The binder covers a patch of strands and adjoining loops on a Rieske (2Fe-2S) domain protein from Metallosphaera, where charged side chains lie among hydrophobic ones. The binder is a nanobody (VHH). All structures and binding effects described here are computed, and none has been measured.

Target sequence: MSREVEFFEVKGYPLMIFRDEGKERIWLAGCPHKRRPLSNSQVSGKVIRCPFHGAEFDLSSGRLVKPPDSKTPCPNDCSLVEVKLVNGEPLFSREPFVPSLPRKE

Starting nanobody: EVQLVESGGGLVQAGGSLRLSCAASGFTVSDVTMYWYRQAPGKQRVVVASILTVGYKTYSNSVKGRFTISRDNAKNTVYLQMNSLKPEDTAVYYCARDTLDFPSDDHHWGQGTQVTVSS

A model of the two together, with the target as the first chain:
Amino acid sequence: MSREVEFFEVKGYPLMIFRDEGKERIWLAGCPHKRRPLSNSQVSGKVIRCPFHGAEFDLSSGRLVKPPDSKTPCPNDCSLVEVKLVNGEPLFSREPFVPSLPRKE
Amino acid sequence: EVQLVESGGGLVQAGGSLRLSCAASGFTVSDVTMYWYRQAPGKQRVVVASILTVGYKTYSNSVKGRFTISRDNAKNTVYLQMNSLKPEDTAVYYCARDTLDFPSDDHHWGQGTQVTVSS
Repeated sequence: MSREVEFFEVKGYPLMIFRDEGKERIWLAGCPHKRRPLSNSQVSGKVIRCPFHGAEFDLSSGRLVKPPDSKTPCPNDCSLVEVKLVNGEPLFSREPFVPSLPRKE
Repeated sequence: EVQLVESGGGLVQAGGSLRLSCAASGFTVSDVTMYWYRQAPGKQRVVVASILTVGYKTYSNSVKGRFTISRDNAKNTVYLQMNSLKPEDTAVYYCARDTLDFPSDDHHWGQGTQVTVSS
């Protein structure tokens, strides 16, 4: 099955690559809403949907295009974190996080 | 001064193979993401393959299984091995380097090398 986005990991950060209109961009594979993983998320066209609360992001721009269905609102800067790789190290467009699954309780 | 010089293009029959080379100077090819792009006549320039600093490689769907990107760090050179060539692979092929700007924008480009695949 052909995938529109490819996932990989660098230095403990899950990353994803998206190609659109002949360009390639790398994003942190983490939803900024509650810092959940985006690996194994549904991707439709240019849109990735977080499976936890349904927030959707445009993979060309990283912008939120559908808010999460949650009592907890999205943070003010609710967009995907862009990544560049330099000498094997990730650089981030803003403060990164390591995505995690919900706590078991 | 960043320079990228492509070579290895030419005329080849469908089903044939070519290896493109991109000799880089002014930076180390293993320090940044390196790309091969191509531009077919009348079309926009599109990414064909990339190799990340950690060695991860990506390919467009149209070339997967046929093209392989690689690098030789000792020679500061990036390669594109093109097998099972088709007439639709006819294009000018460009080597490119990530500029490391946020948000992402243009790249550093070579002058390109022509690949022509005859049917």

Residues are numbered sequentially along each chain, without an antibody numbering scheme. Each step mutates the running best, initially the starting nanobody, and is compared with it.

## Step 1: Position 35

Q: What does Y35N do in the nanobody's CDR1?

A: The predicted effect is strongly negative, and the mutation is dropped. Y35 rests against target E24, whereas the variant cannot be placed reliably on the target. Asparagine is probably too short to replace the ring's packing.

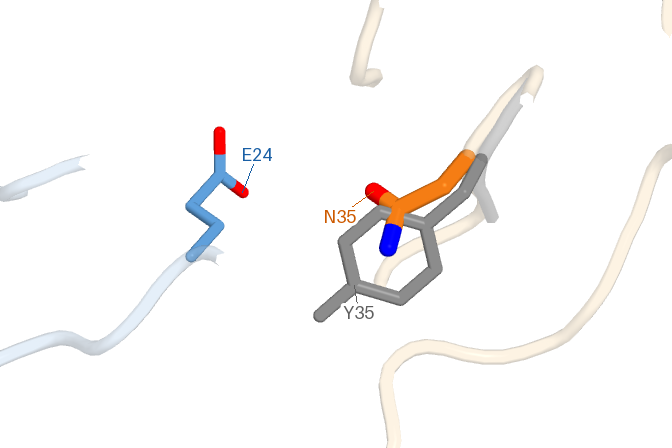
Y35N near target E24, overlaid on the earlier pose, with the old side chain gray, the new one orange and target residues blue. Only one of the repeated predictions is pictured each time, with dashes for its possible hydrogen bonds; the text counts only contacts that most of the models share.

## Step 2: Positions 35 and 100

Q: How does Y35D/L100K, spanning CDR1 and CDR3, fare?

A: It is a far poorer predicted binder and is set aside. Y35 packed against target E24, and L100 against target K84 and V86; the new contacts are uncertain. Aspartate near E24 and lysine near K84 could each meet charge repulsion, but their effects cannot be separated.

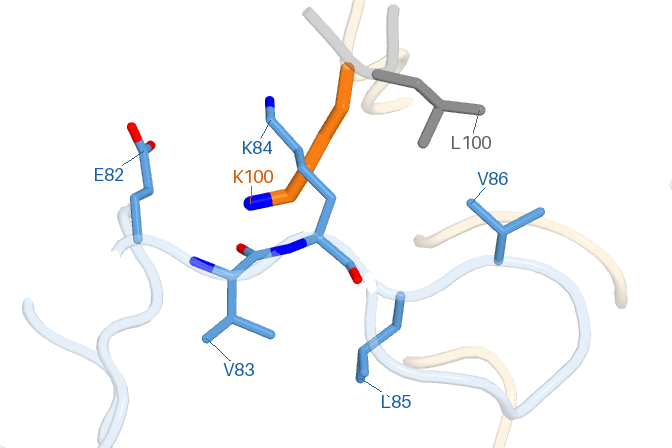
L100K overlaid on the earlier pose, beside target E82 through V86.

## Step 3: Positions 50 and 101

Q: What follows from S50R/D101T, in CDR2 and CDR3?

A: The pair is expected to reduce affinity sharply and is not kept. No dependable binding geometry emerges. S50 donated a hydrogen bond to target E24, where arginine may be too bulky despite its complementary charge. D101 bonded to target K84 through its backbone, so threonine's role is unclear.

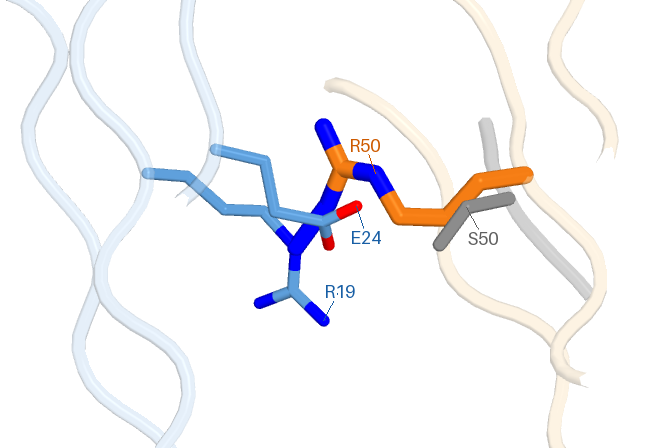
S50R with target R19 and E24.

## Step 4: Position 50

Q: What happens with S50V alone?

A: It is predicted to be highly damaging, so S50 stays. The variant has no trustworthy placement. Valine lacks the hydroxyl that bonded to target E24, which suggests that this site needs a small hydrogen-bond donor.

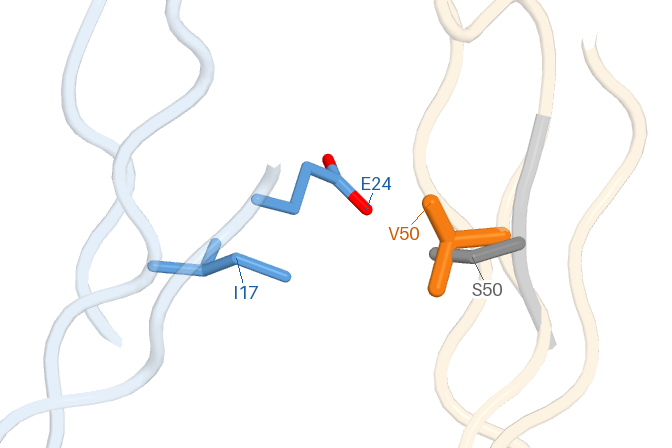
S50V with target I17 and E24.

## Step 5: Position 56

Q: How does Y56K in CDR2 affect the design?

A: The variant is predicted to bind much more tightly and becomes the running best. Y56 hydrogen-bonded to target E6 and lay against target F8. K56 packs against both and forms a salt bridge with E6, while binder V47 gains contact with target K23. Lysine probably suits the site because its hydrocarbon stem covers the ring while its charged tip meets the acid.

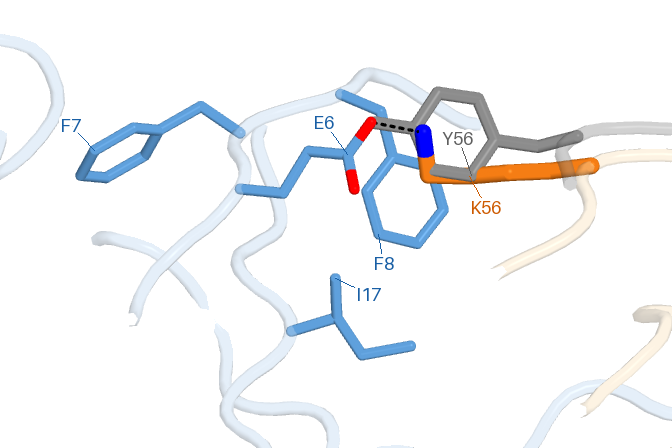
Y56K with target E6, F7, F8 and I17.

## Step 6: Positions 32 and 104

Q: What is the effect of V32L/S104D, in CDR1 and CDR3?

A: The pair is predicted to be tolerated, with little net change, and is not carried forward. V32 only grazed target L85, while L32 packs against target V86. D104 keeps the backbone bonds to target R25 and E82, but trades serine's side-chain bonds to target E82 and K84 for a salt bridge with K84. Binder N61 also gains a hydrogen bond to target E4. Repulsion between D104 and nearby E82 may offset these gains.

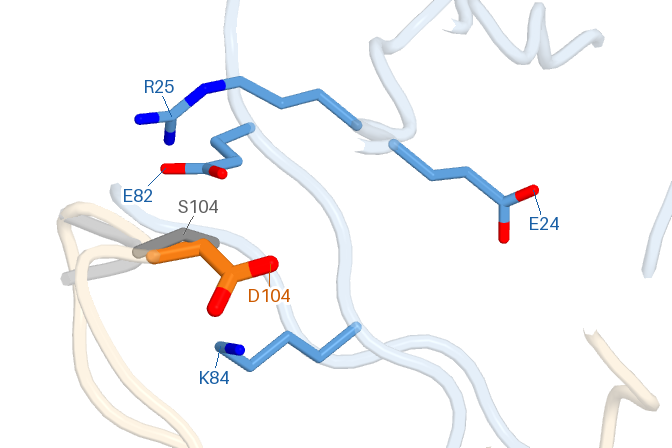
S104D with target E24, R25, E82 and K84.

## Step 7: Positions 35 and 102

Q: How does Y35N/F102V compare with the running best?

A: It is a much poorer predicted binder, with no reliable pose, and is discarded. F102 in CDR3 nestles among target E82, V83, K84, L91, F92 and S93, a space valine is unlikely to fill. However, Y35N was already damaging alone, so the cost of valine is unknown.

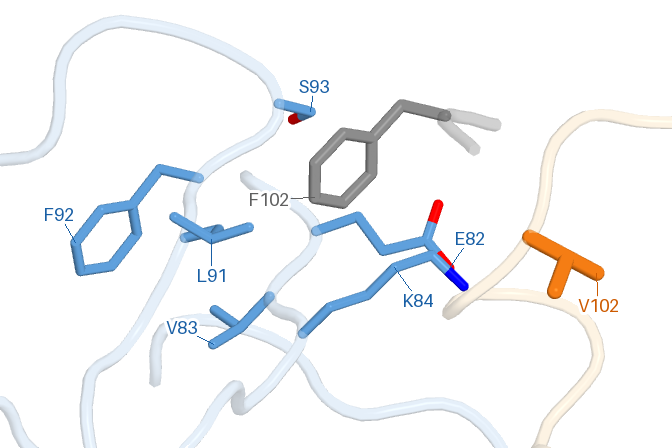
F102V overlaid on the earlier pose, near target V83, K84 and L91.

## Step 8: Positions 98 and 102

Q: What does D98N/F102Y do within CDR3?

A: The predicted effect is strongly negative, and neither mutation is kept. The complex cannot be modelled with confidence. Asparagine removes the charge behind D98's salt bridge with target K84, and tyrosine adds a hydroxyl that may not fit where F102 packs. Either could be responsible.

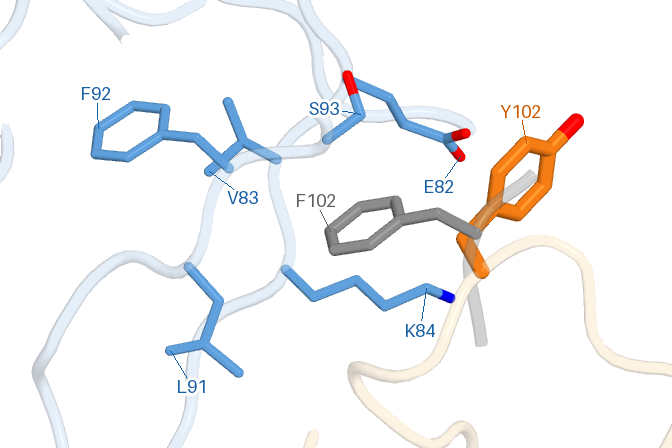
F102Y overlaid on the earlier pose, near target K84, L91 and S93.

## Step 9: Position 102

Q: What happens with F102S on its own?

A: The variant is predicted to bind far more weakly, so F102 stays. With serine in place of the ring, the nanobody has no well-defined position. This single mutation isolates position 102 and suggests that its packing against target E82 to K84 and L91 to S93 anchors CDR3.

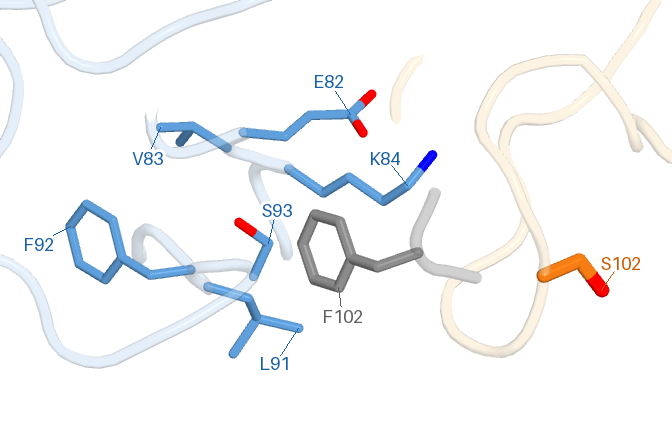
F102S overlaid on the earlier pose, near target E82 to K84 and L91 to S93.

## Step 10: Positions 102 and 104

Q: How does F102Y/S104D fare?

A: It is expected to reduce affinity greatly and is dropped. No reliable model shows what replaces F102's packing or S104's hydrogen bonds. Since S104D was tolerated alongside V32L, suspicion falls on tyrosine, whose hydroxyl may crowd the ring's site.

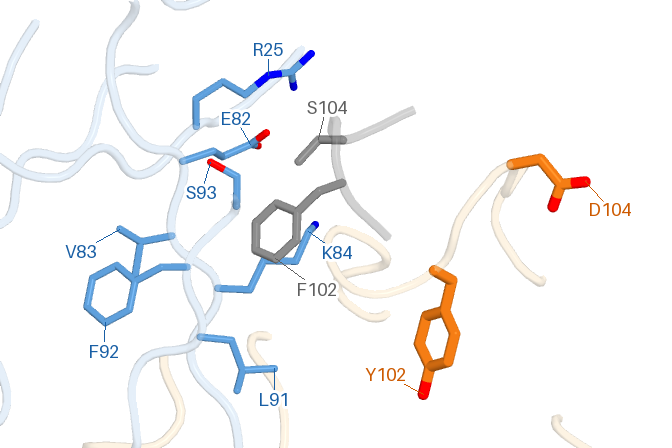
F102Y/S104D overlaid on the earlier pose, near target R25, E82, K84 and L91.

## Step 11: Positions 52 and 102

Q: What results from L52R/F102Q?

A: The pair is predicted to be severely damaging and is rejected, with its binding geometry unresolved. L52 in CDR2 sits against the hydrophobic target residues F8, I26 and L85, probably a poor home for a charge. Glutamine also removes the ring at 102, so the loss cannot be assigned to arginine alone.

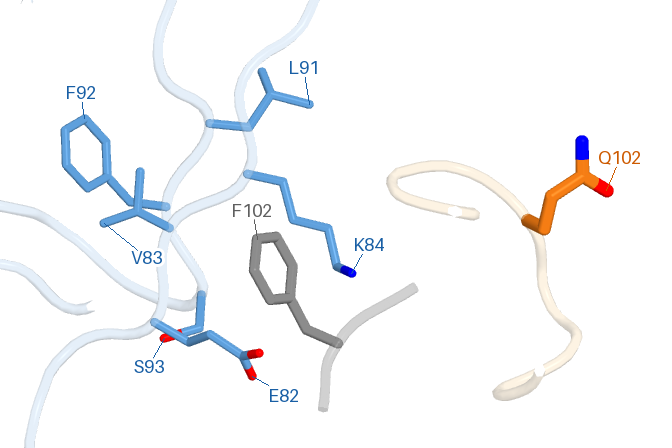
F102Q overlaid on the earlier pose, near target V83, L91 and F92.

## Step 12: Positions 102 and 104

Q: What does F102L/S104E do?

A: It gives a far poorer predicted binder that is not retained, and its contacts are uncertain. Leucine is hydrophobic but lacks phenylalanine's flat face. Glutamate may also be repelled by target E82, to which S104 hydrogen-bonded.

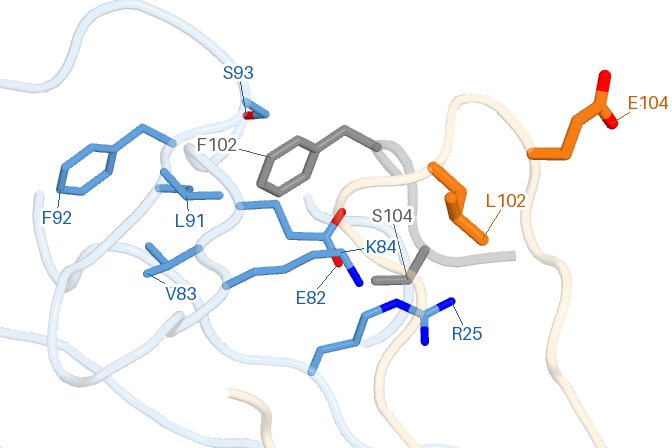
F102L/S104E overlaid on the earlier pose, near target R25, E82, K84 and L91.

## Step 13: Positions 102 and 104

Q: How about F102Y/S104Q?

A: Much weaker binding is predicted, and the running best stands. Again no convincing pose appears. Glutamine adds no charge near target E82, though it may be too long to copy serine's bonds. All the F102Y variants fare badly, which implicates tyrosine without isolating it.

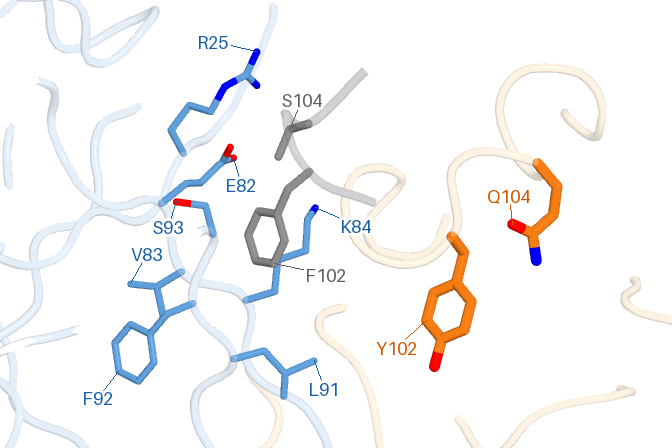
F102Y/S104Q overlaid on the earlier pose, near target R25, E82, K84 and S93.

## Step 14: Positions 100 and 105

Q: What is the effect of L100W/D105E in CDR3?

A: The predicted effect is strongly negative, and both mutations are dropped. L100 lay against target K84 and V86, and D105's backbone bonded to target K23. Tryptophan's bulk might displace the loop, but without a dependable structure the contacts do not settle the cause.

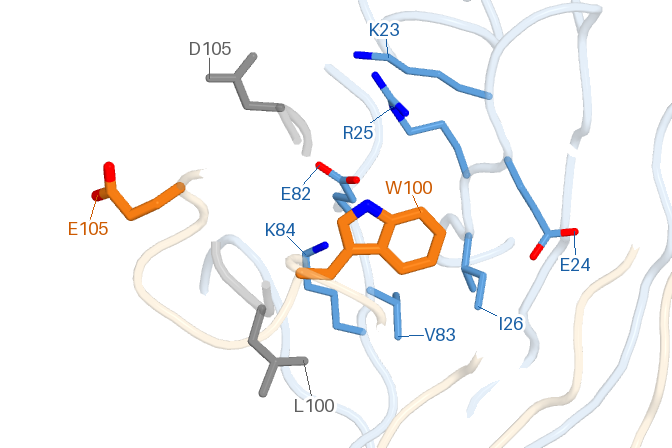
L100W/D105E overlaid on the earlier pose, near target K23, R25 and K84.

## Step 15: Positions 56 and 102

Q: How does K56L/F102M compare?

A: It is expected to reduce affinity steeply and is set aside. The variant cannot be positioned with confidence. Leucine cannot form K56's salt bridge with target E6, and flexible methionine may fill F102's site poorly; both may contribute.

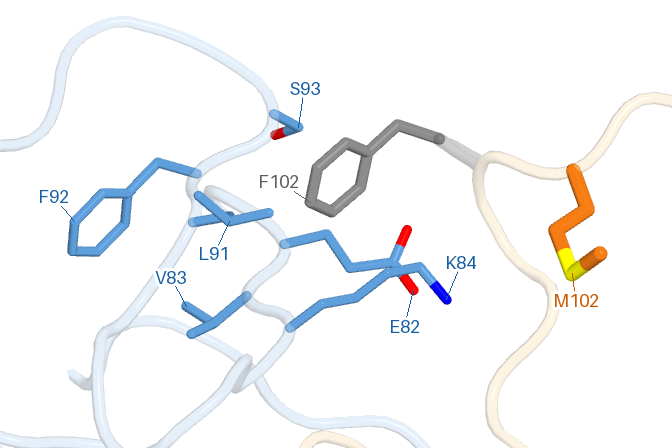
F102M overlaid on the earlier pose, near target V83, K84 and L91.

## Step 16: Positions 53 and 98

Q: What follows from T53S/D98E, in CDR2 and CDR3?

A: The pair is predicted to be advantageous and becomes the running best. S53 gives up threonine's packing against target V86 and N87, keeps the hydrogen bond to target G88's backbone and adds one to target L85's. E98 still touches target K84, though without D98's salt bridge in this model. Binder V54 gains contact with target L85, and binder V46 loses target G22. The smaller serine may let CDR2 settle closer, but neither mutation is tested alone.

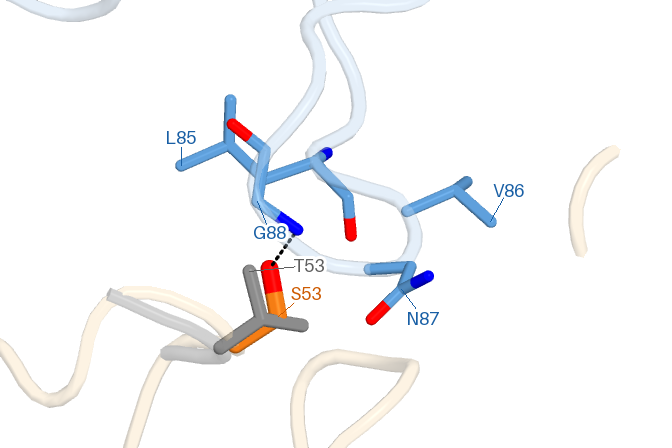
T53S with target L85, V86, N87 and G88.

## Step 17: Positions 100 and 103

Q: What does L100D/P103G do in CDR3?

A: It is expected to enhance affinity and is carried forward. L100 packed against target V86, whereas D100 only brushes target K84. P103 scarcely met target E82, but G103 forms a backbone hydrogen bond to it. Binder V46 regains target G22 and binder D105 packs against target K23, while binder S104 loses its bonds to E82 and K84. Glycine's flexibility and backbone NH may help reseat the loop, and aspartate may suit the nearby lysine, but the credit cannot be divided.

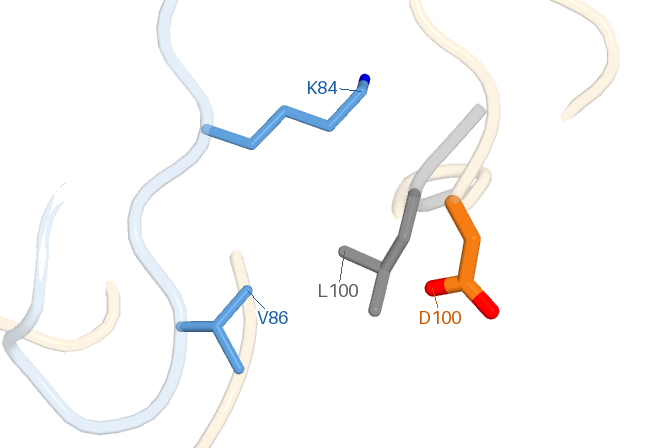
L100D with target K84 and V86.

## The resulting design

The best design overall carries T53S/Y56K/D98E/L100D/P103G and is a far better predicted binder than the start. Its interface is modelled with confidence and includes salt bridges from binder K56, E98 and D105 to target E6, K84 and R25, respectively.

Final nanobody: EVQLVESGGGLVQAGGSLRLSCAASGFTVSDVTMYWYRQAPGKQRVVVASILSVGKKTYSNSVKGRFTISRDNAKNTVYLQMNSLKPEDTAVYYCARETDDFGSDDHHWGQGTQVTVSS

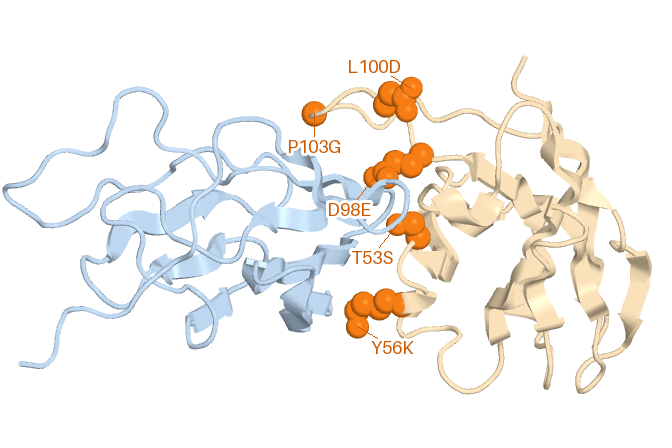
The whole final complex, with the target pale blue, the binder pale orange and side chains that differ from the start as orange spheres.

## What this target wants from a binder

The predictions most clearly favor phenylalanine at binder position 102, packed between the target segments around K84 and L91, and lysine at 56, pairing with target E6 beside F8. Around target E24, they favor tyrosine at 35 and a small hydrogen-bonding serine at 50.

Evidence from paired mutations is less direct. It supports leucine at 52 on the hydrophobic patch, serine at 53 against the target backbone, an acid at 98 facing target K84, and aspartate at 100 together with glycine at 103.

The predictions argue against short polar residues at 35, valine or arginine at 50, and possibly lysine or tryptophan at 100. They also disfavor replacing F102: every variant that does so is predicted to bind far more weakly, although only serine is tested there alone.